# Designing a minibinder for a DUF2285 domain

The target is a DUF2285 domain-containing protein from Sphingomonadaceae.

Target sequence: MTNLIDVPSEEGEVCDYDLNNLALYAALMDAADAGLSWQESARQILRLDEYDIISFDLYERHLQRARWIVGKGLQSALIAFSKKT

Starting minibinder: NEEEEEEIREFLEQIEGKFSILKRLLDRVEEEYEESDDKDAEELREKLEKLEFLVPYYENADEELKEKLEEAEQ

Co-folded model of the target and the binder:
């Protein structure tokens, strides 16, 4: 089971949390590209209560992490994916 | 079959996640490569070659797991 609080907040390297949650990261980015609100994404993808004060923070941290992985974190991601084959 | 199905679903989620992220990485590197000048293009080509190998690798793994899942569901 995934504890969403554990999402990394520092860039660093791709870690096990990331590798276990790549589907969530992809879904969040797809939803953002499609124009879904953060409330819809947090509720539908992260299964959070959008009225909970922490839900926006968790949504933003996951989306930022996902975008880092496909951006500046590219090299770290490629190393991690190659190692797990 | 129910235990086998559950195991396949877990592996499928992991593989689909990697495949989805790798596809986005490939698309981004291709766009940057097309817009790059010569020096940036050399750096991007190494990343592009890695992605051109990894994307089909995980795409095939995803297809194989979906076939096994269909067999387990019967």
């Amino acid at each position: 089971m995934t504890n969403l609080i554990d999402v990394p907040s520092e860039e660093g390297e791709v870690c096990d949390y990331d590798l276990n949650n790549l589907a969530l990261y992809a879904a969040l980015m797809d939803a953002a590209d499609a124009g879904l609100s953060w409330q819809e994404s947090a509720r539908q993808i992260l299964r959070l209560d959008e009225y909970d004060i922490i839900s926006f923070d968790l949504y933003e941290r996951h989306l930022q992490r996902a975008r880092w992985i496909v951006g500046k974190g590219l090299q770290s991601a490629l190393i991690a994916f190659s190692k797990k084959t | 079959n129910e235990e086998e199905e559950e195991e396949i679903r877990e592996f499928l989620e992991q593989i689909e996640g990697k495949f989805s992220i790798l596809k986005r990485l490939l698309d981004r590197v291709e766009e940057e490569y097309e817009e790059s000048d010569d020096k940036d293009a050399e750096e991007l080509r190494e990343k592009l070659e890695k992605l051109e190998f990894l994307v089909p690798y995980y795409e095939n793994a995803d297809e194989e797991l979906k076939e096994k899942l269909e067999e387990a569901e019967q």

All structures and binding effects described here are computed predictions, not laboratory measurements.

## The face of binder helix 1

The binder's Val29 only grazes the target's Leu74. What does p.Val29Ile do?

Prediction: The mutant is predicted to bind worse than the starting design, which remains the baseline. It cannot be placed reliably on the target, so contacts offer no explanation.

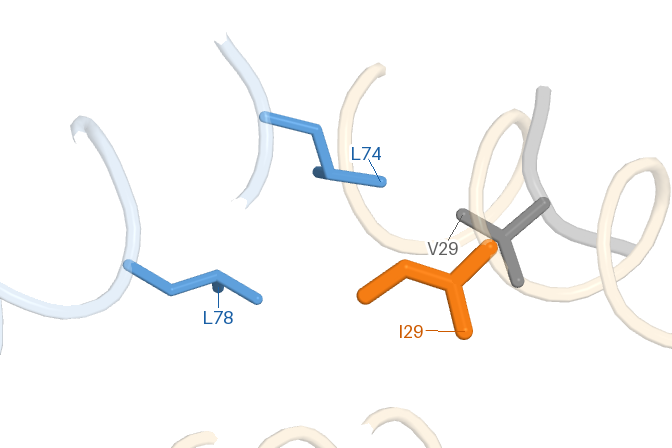
The p.Val29Ile site near target Leu74 and Leu78, with the old side chain gray, the new one orange and target residues blue. Here and below, any dashes link polar atoms that lie close in one sampled model; some don't hold up in repeat predictions, and the text doesn't count them.

Binder Arg24 rests on target Met29 and forms salt bridges with Asp30 and Asp33. Binder Leu25 touches target Val70 and Leu74, and binder Leu51 touches Leu78. How does p.Arg24Leu/p.Leu25Lys/p.Leu51Val fare?

Prediction: Predicted affinity is far lower, and no dependable pose emerges. Removing the acids' partner and putting a charge against a hydrophobic patch are both plausible costs, but the mutations cannot be judged separately.

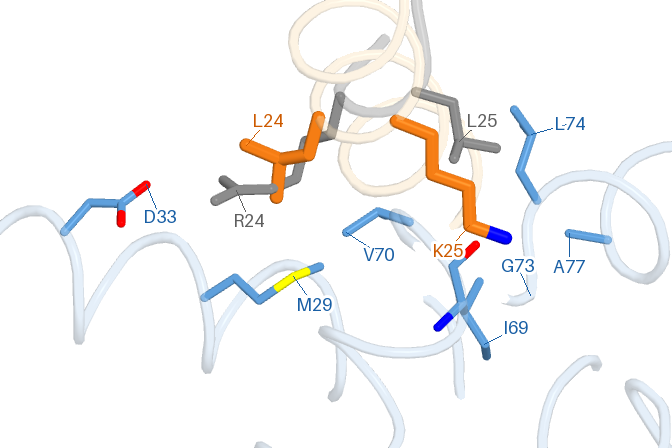
Mutations p.Arg24Leu/p.Leu25Lys laid onto the baseline's pose, near target Met29, Asp33, Val70 and Leu74.

Binder Gln14 has no steady contact with the target. What follows from p.Gln14Ile?

Prediction: Predicted binding is improved, and this mutant becomes the baseline. Ile14 just brushes target Leu19, while binder Arg24 gains contact with Val70 and binder Arg28 hydrogen-bonds to the backbone of Gly71. The benefit may come from helix 1 settling differently.

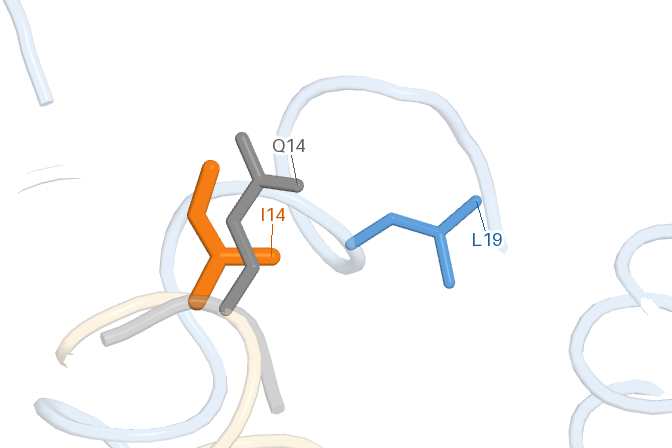
The p.Gln14Ile site beside target Leu19.

Binder Leu25 lies against target Val70 and Leu74, whereas binder Ala61 has no regular partner. What is the effect of p.Leu25Ala/p.Ala61Glu?

Prediction: The mutant outperforms the baseline in silico, and both mutations are carried forward. Ala25 keeps only Leu74, Glu61 makes no steady contact, and binder Lys47 and Leu51 lose target Leu78. A small residue at 25 may let the helix sit more comfortably, though neither mutation is tested alone.

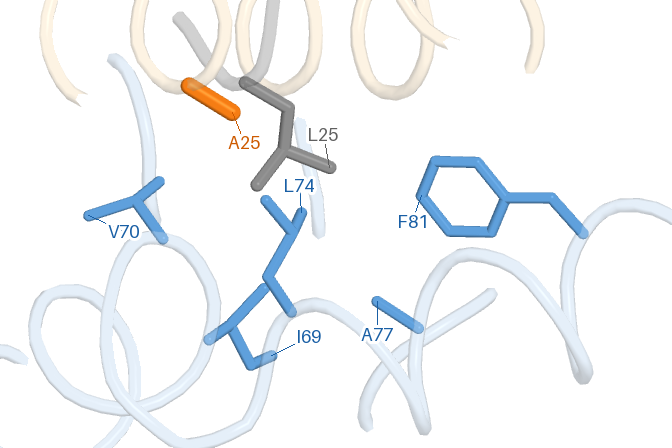
The p.Leu25Ala site, with target Val70, Leu74 and Phe81.

Binder Gly17 skims target Leu22 and Ala23, and binder Ala25 touches Leu74. How does p.Gly17Phe/p.Ala25Val compare?

Prediction: It is expected to be a much weaker binder, and its placement is uncertain. Both side chains grow where the binder passes close to the target, so crowding is a reasonable guess.

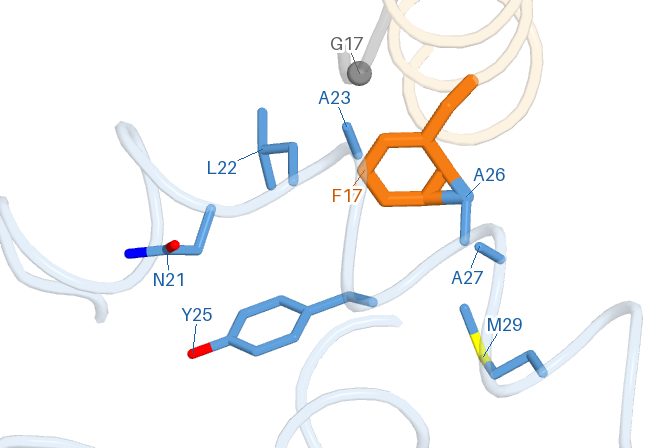
The p.Gly17Phe site, with target Leu22, Ala23 and Ala26.

## Around the target's Leu22 and Phe81

Binder Glu13 lightly touches target Ala23, and binder Lys18 lies on target Leu22 and Phe81. What happens with p.Glu13Thr/p.Lys18Arg?

Prediction: Predicted affinity is higher, making this the new baseline. Thr13 still only grazes Ala23. Arg18 keeps the lysine's partners, adds packing on Leu19, and hydrogen-bonds to Asn20 and the Leu19 backbone. Binder Ile14, Ile21 and Lys47 also pick up target Asn20, Tyr25 and Leu78, respectively. Arginine's broad guanidinium group, able to donate hydrogen bonds in several directions, is the likelier contributor.

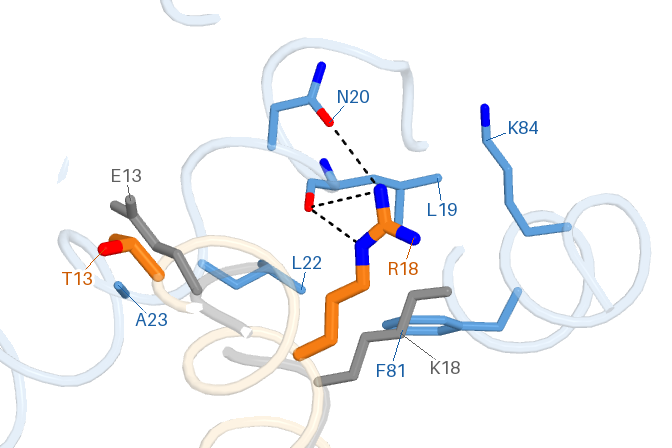
Mutations p.Glu13Thr/p.Lys18Arg, with target Leu19, Asn20, Leu22, Ala23 and Phe81.

On binder helix 2, Leu54 contacts target Phe81 and Tyr57 contacts Thr85. What does p.Leu54Asn/p.Tyr57His do?

Prediction: This pair is predicted to bind worse. Asn54 merely brushes target Leu78, and His57 has no steady partner. Binder Arg18 trades its hold on Leu19 for a hydrogen bond to the Phe81 backbone. The smaller, more polar side chains probably cover this end of the site less well.

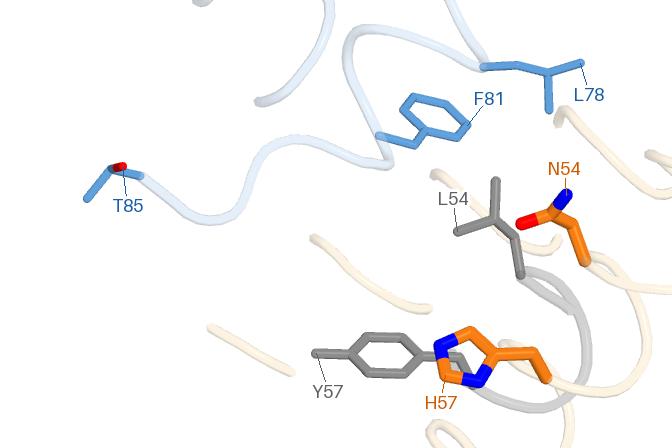
Mutations p.Leu54Asn/p.Tyr57His, with target Leu78, Phe81 and Thr85.

Binder Arg18 spans target Leu19, Asn20, Leu22 and Phe81, while binder Lys47 touches Leu78. How does p.Arg18Lys/p.Lys47Arg fare?

Prediction: Predicted binding is sharply reduced. Lys18 retains only Leu22 and Phe81, and both Arg47 and binder Lys50 come away from Leu78. Each substitution preserves charge, so side-chain shape and hydrogen bonding seem to matter.

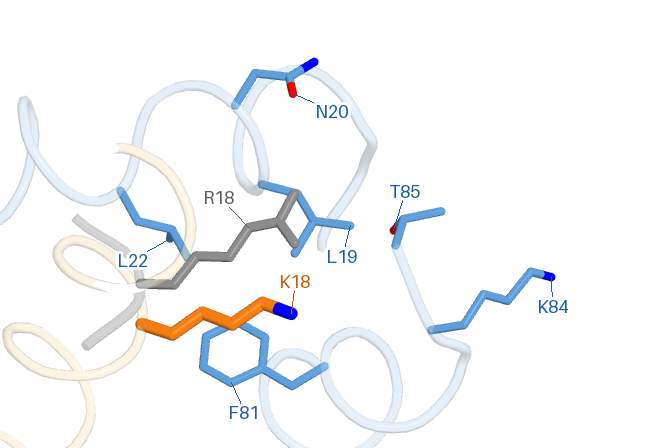
The p.Arg18Lys site in the double mutant, with target Leu19, Asn20, Leu22 and Phe81.

What does p.Arg18Lys do alone, at the residue that hydrogen-bonds to target Leu19 and Asn20?

Prediction: The mutant underperforms in silico by a wide margin. Those hydrogen bonds vanish, as do the contacts binder Ile14, Ile21 and Lys47 gained when arginine arrived. Because Thr13 is still present, this isolates the value of Arg18, which appears to position its neighbours too.

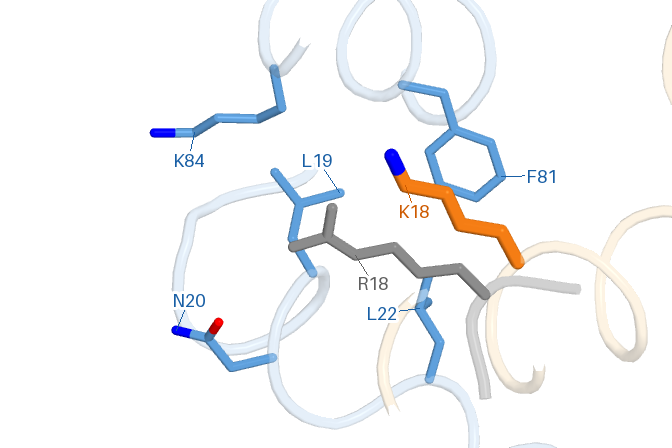
The lone p.Arg18Lys mutation, with target Leu19, Asn20, Leu22 and Phe81.

Binder Ile21 nestles among target Leu22, Tyr25, Ala26 and Val70. The binder's own Leu22 touches target Phe81, and its Phe53 touches Thr85. What comes of p.Ile21Val/p.Leu22Phe/p.Phe53Tyr?

Prediction: A much weaker binder is expected. Val21 no longer reaches Tyr25 or Val70, Phe22 stays on Phe81, and Tyr53 leaves Thr85. Binder Leu54 also loses Phe81. An underfilled hydrophobic patch may contribute, although no single mutation can be blamed.

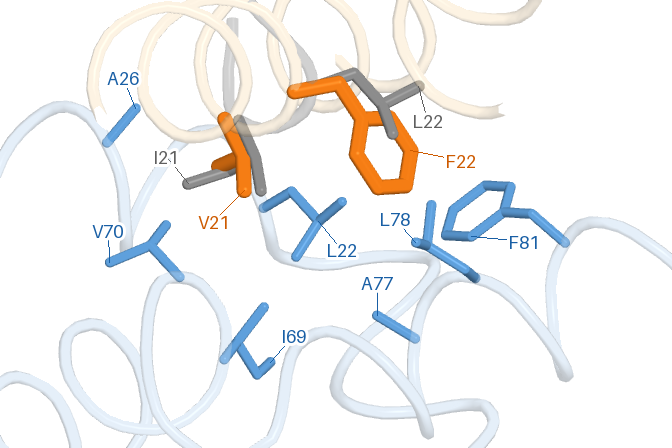
Mutations p.Ile21Val/p.Leu22Phe, with target Leu22, Ala26, Val70 and Phe81.

How does p.Ile21Met behave in that same patch of target Leu22, Tyr25, Ala26 and Val70?

Prediction: Predicted affinity is lower. Met21 keeps every partner of isoleucine and extends to target Met29, Ala66 and Ile69, so the contacts do not explain the loss. Isoleucine's more rigid, branched shape may simply fit better than a flexible chain.

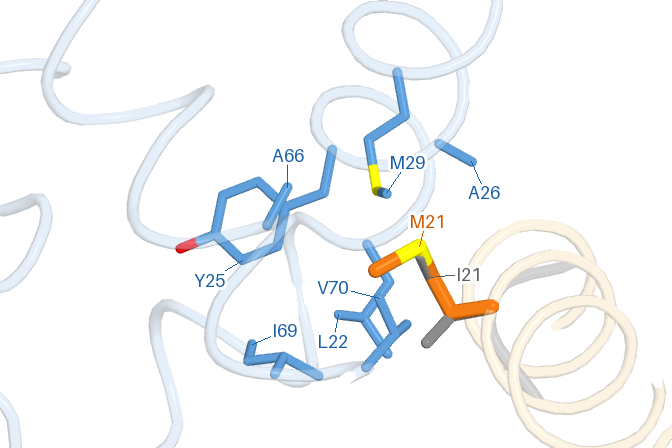
The p.Ile21Met site, with target Leu22, Tyr25, Met29, Ala66, Ile69 and Val70.

## The start of helix 1 and the acidic edge

Binder Glu6, Ile15 and Glu16 all lack steady target contacts. What is the effect of p.Glu6Arg/p.Ile15Val/p.Glu16Gln?

Prediction: The mutant is predicted to bind better and takes over as the baseline. None of the new residues engages the target steadily, so contacts cannot account for the gain. Making this acidic binder less negative might help, either within its own helix or against the target's acidic residues.

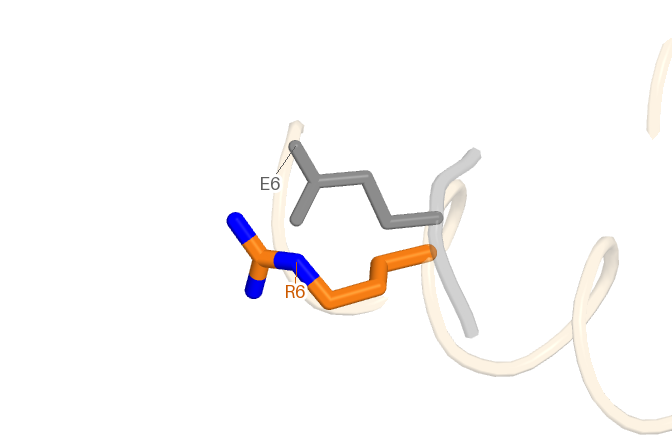
The p.Glu6Arg site, with no target residue near enough to be drawn.

Binder Arg24 pairs with target Asp30 and Asp33 and leans on Met29 and Val70. Binder Pro56 has no regular partner. How does p.Arg24His/p.Pro56Gly compare?

Prediction: It underperforms the baseline in silico. His24 packs against Ala26, Met29 and Val70 and hydrogen-bonds to Asp30, but the salt bridges are gone. Gly56 makes no steady contact, and binder Arg18 slips off Leu19. Histidine, shorter and mostly neutral, probably suits the aspartates less well, though the glycine may also matter.

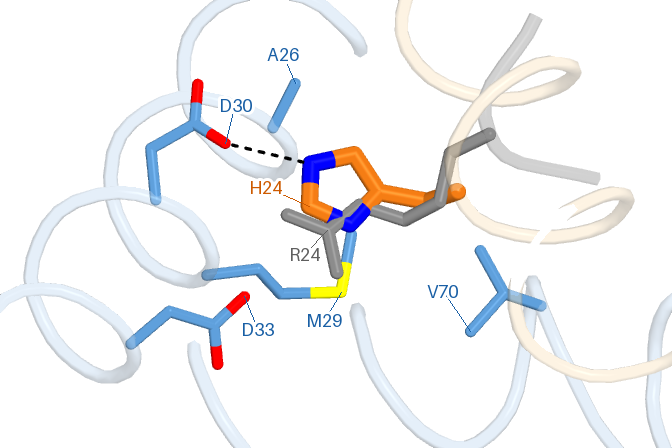
The p.Arg24His site, with target Ala26, Met29, Asp30, Asp33 and Val70.

## Binder positions 18 to 22 and their neighbours

Binder Arg18 hydrogen-bonds to target Leu19 and Asn20, and it shares target Phe81 with binder Leu22. What does p.Arg18Gly/p.Leu22Ile do?

Prediction: Predicted binding is greatly reduced. Gly18 hardly reaches the target's Leu22, and although Ile22 keeps Phe81, binder Tyr58 loses it. Glycine offers no side chain for packing or hydrogen bonding and tends to loosen helices, making it the likelier cause.

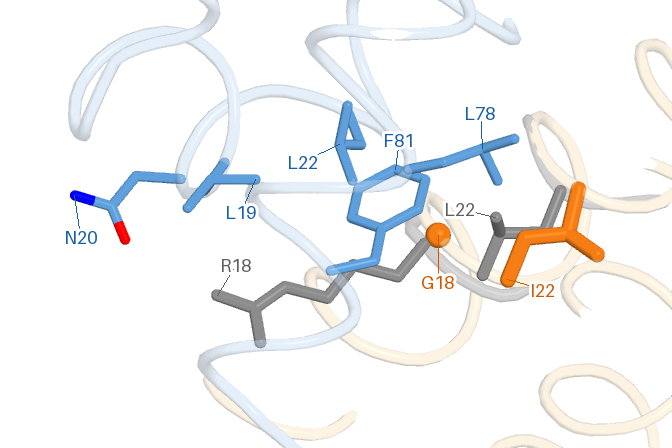
Mutations p.Arg18Gly/p.Leu22Ile, with target Leu19, Asn20, Leu22 and Phe81.

Binder Arg18 links target Leu19 and Asn20 to Phe81, and binder Tyr57 rests on Thr85. What follows from p.Arg18Lys/p.Tyr57Ile?

Prediction: The mutant is predicted to bind far worse. Lys18 holds only target Leu22 and Phe81, Ile57 misses Thr85, and binder Ile21 exchanges Tyr25 for Phe81. The lysine could explain a drop this large, leaving the effect at 57 unresolved.

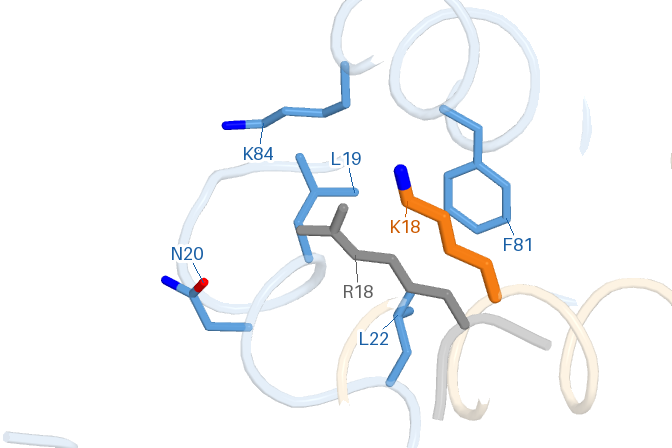
The p.Arg18Lys site in this mutant, with target Leu19, Asn20, Leu22 and Phe81.

Binder Phe11 has no steady target contact, while Arg18 bonds to target Leu19 and Asn20, and Arg24 to Asp30 and Asp33. How does p.Phe11Lys/p.Arg18Lys/p.Arg24His fare?

Prediction: It is expected to be a weaker binder. Lys11 finds no partner, Lys18 lacks the arginine's hydrogen bonds, and His24 replaces the salt bridges with a hydrogen bond to Asp30. The drop is milder than for the other lysine-18 mutants so far. New contacts from binder Ala25 and Arg28 to target Val70 might compensate in part.

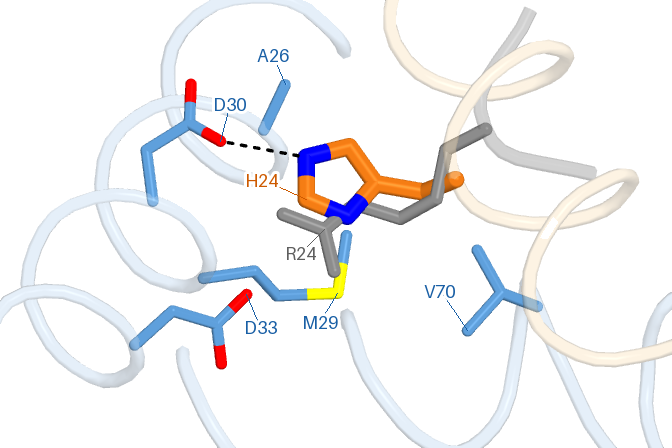
The p.Arg24His site in the triple mutant, with target Ala26, Met29, Asp30 and Asp33.

The baseline now carries Arg6, Val15 and Gln16, with Arg18 still bonded to target Leu19 and Asn20. What does p.Arg18Lys alone do in this setting?

Prediction: Predicted affinity is again far lower. Lys18 keeps target Leu22 and Phe81 but loses the hydrogen bonds, and here it sits near the like charge of target Lys84. Repulsion may add to the cost, but the missing bonds are what both lone substitutions share.

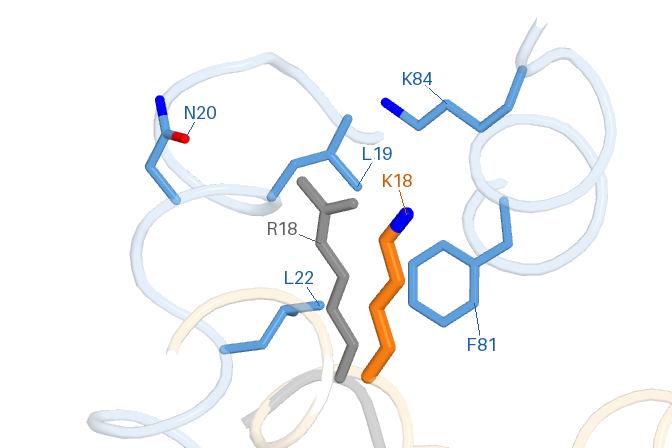
The p.Arg18Lys site, with target Leu19, Asn20, Phe81 and Lys84.

Binder Arg18 and Ile21 both touch target Leu22, with the former also reaching Leu19, Asn20 and Phe81, and the latter Tyr25, Ala26 and Val70. What happens with p.Arg18Lys/p.Ile21Met?

Prediction: The pair underperforms heavily in silico. Lys18 hydrogen-bonds to the Phe81 backbone, and Met21 again extends to Met29, Ala66 and Ile69, while binder Lys47 and Leu51 lose Leu78. The new contacts apparently cannot replace those to Leu19 and Asn20.

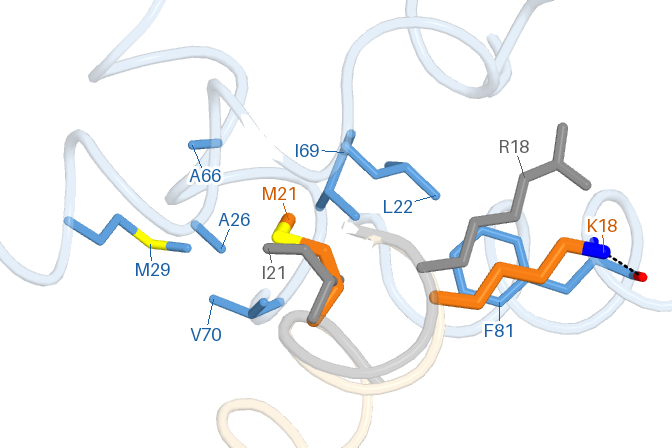
Mutations p.Arg18Lys/p.Ile21Met, with target Leu22, Met29, Ile69, Val70 and Phe81.

Binder Leu22 lies against target Phe81, and binder Lys50 against Leu78. How does p.Leu22Tyr/p.Lys50Met compare?

Prediction: It is predicted to bind much worse, with no trustworthy pose. A bulky, polar-tipped ring may fit poorly beside Phe81, but the two mutations are not separated.

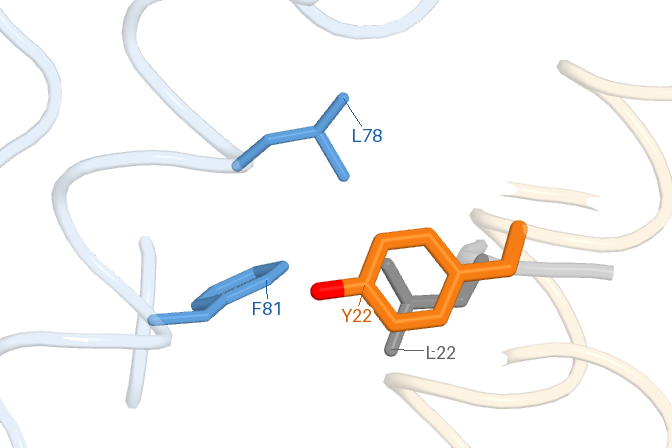
The p.Leu22Tyr site, with target Leu78 and Phe81.

## What this target wants

The best design is the baseline reached with p.Glu6Arg/p.Ile15Val/p.Glu16Gln, which also retains p.Glu13Thr/p.Gln14Ile/p.Lys18Arg/p.Leu25Ala/p.Ala61Glu. It is predicted to bind far better than the starting design, and its interface is modelled with confidence.

Final minibinder: NEEEEREIREFLTIVQGRFSILKRALDRVEEEYEESDDKDAEELREKLEKLEFLVPYYENEDEELKEKLEEAEQ

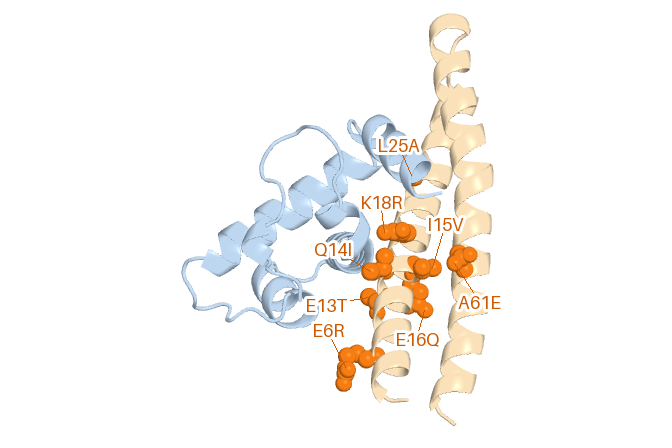
The final complex, with the target pale blue, the binder pale orange and side chains that differ from the start as orange spheres.

The predictions favor a hydrophobic centre flanked by arginines on binder helix 1. The clearest preference is for Arg18, which packs against target Leu22 and Phe81 while hydrogen-bonding to Asn20 and the Leu19 backbone. Isoleucine is favored over methionine at binder position 21, among target Leu22, Tyr25, Ala26 and Val70. Isoleucine also beats glutamine at 14, beside Asn20, and valine beats isoleucine at 29.

Combined mutations give less certain support for small residues at binder positions 17 and 25, leucine at 22, and Arg24 opposite target Asp30 and Asp33. Binder Arg28 adds a hydrogen bond to the Val70 backbone. Helix 2 supplies nonpolar surface: Lys47, Lys50 and Leu51 cover target Leu78, Leu54 and Tyr58 cover Phe81, and Tyr57 meets Thr85.

The predictions argue most firmly against lysine at binder position 18. More tentatively, they disfavor aromatic rings at 17 and 22, losing the positive charge at 24, and smaller polar residues at 54 and 57.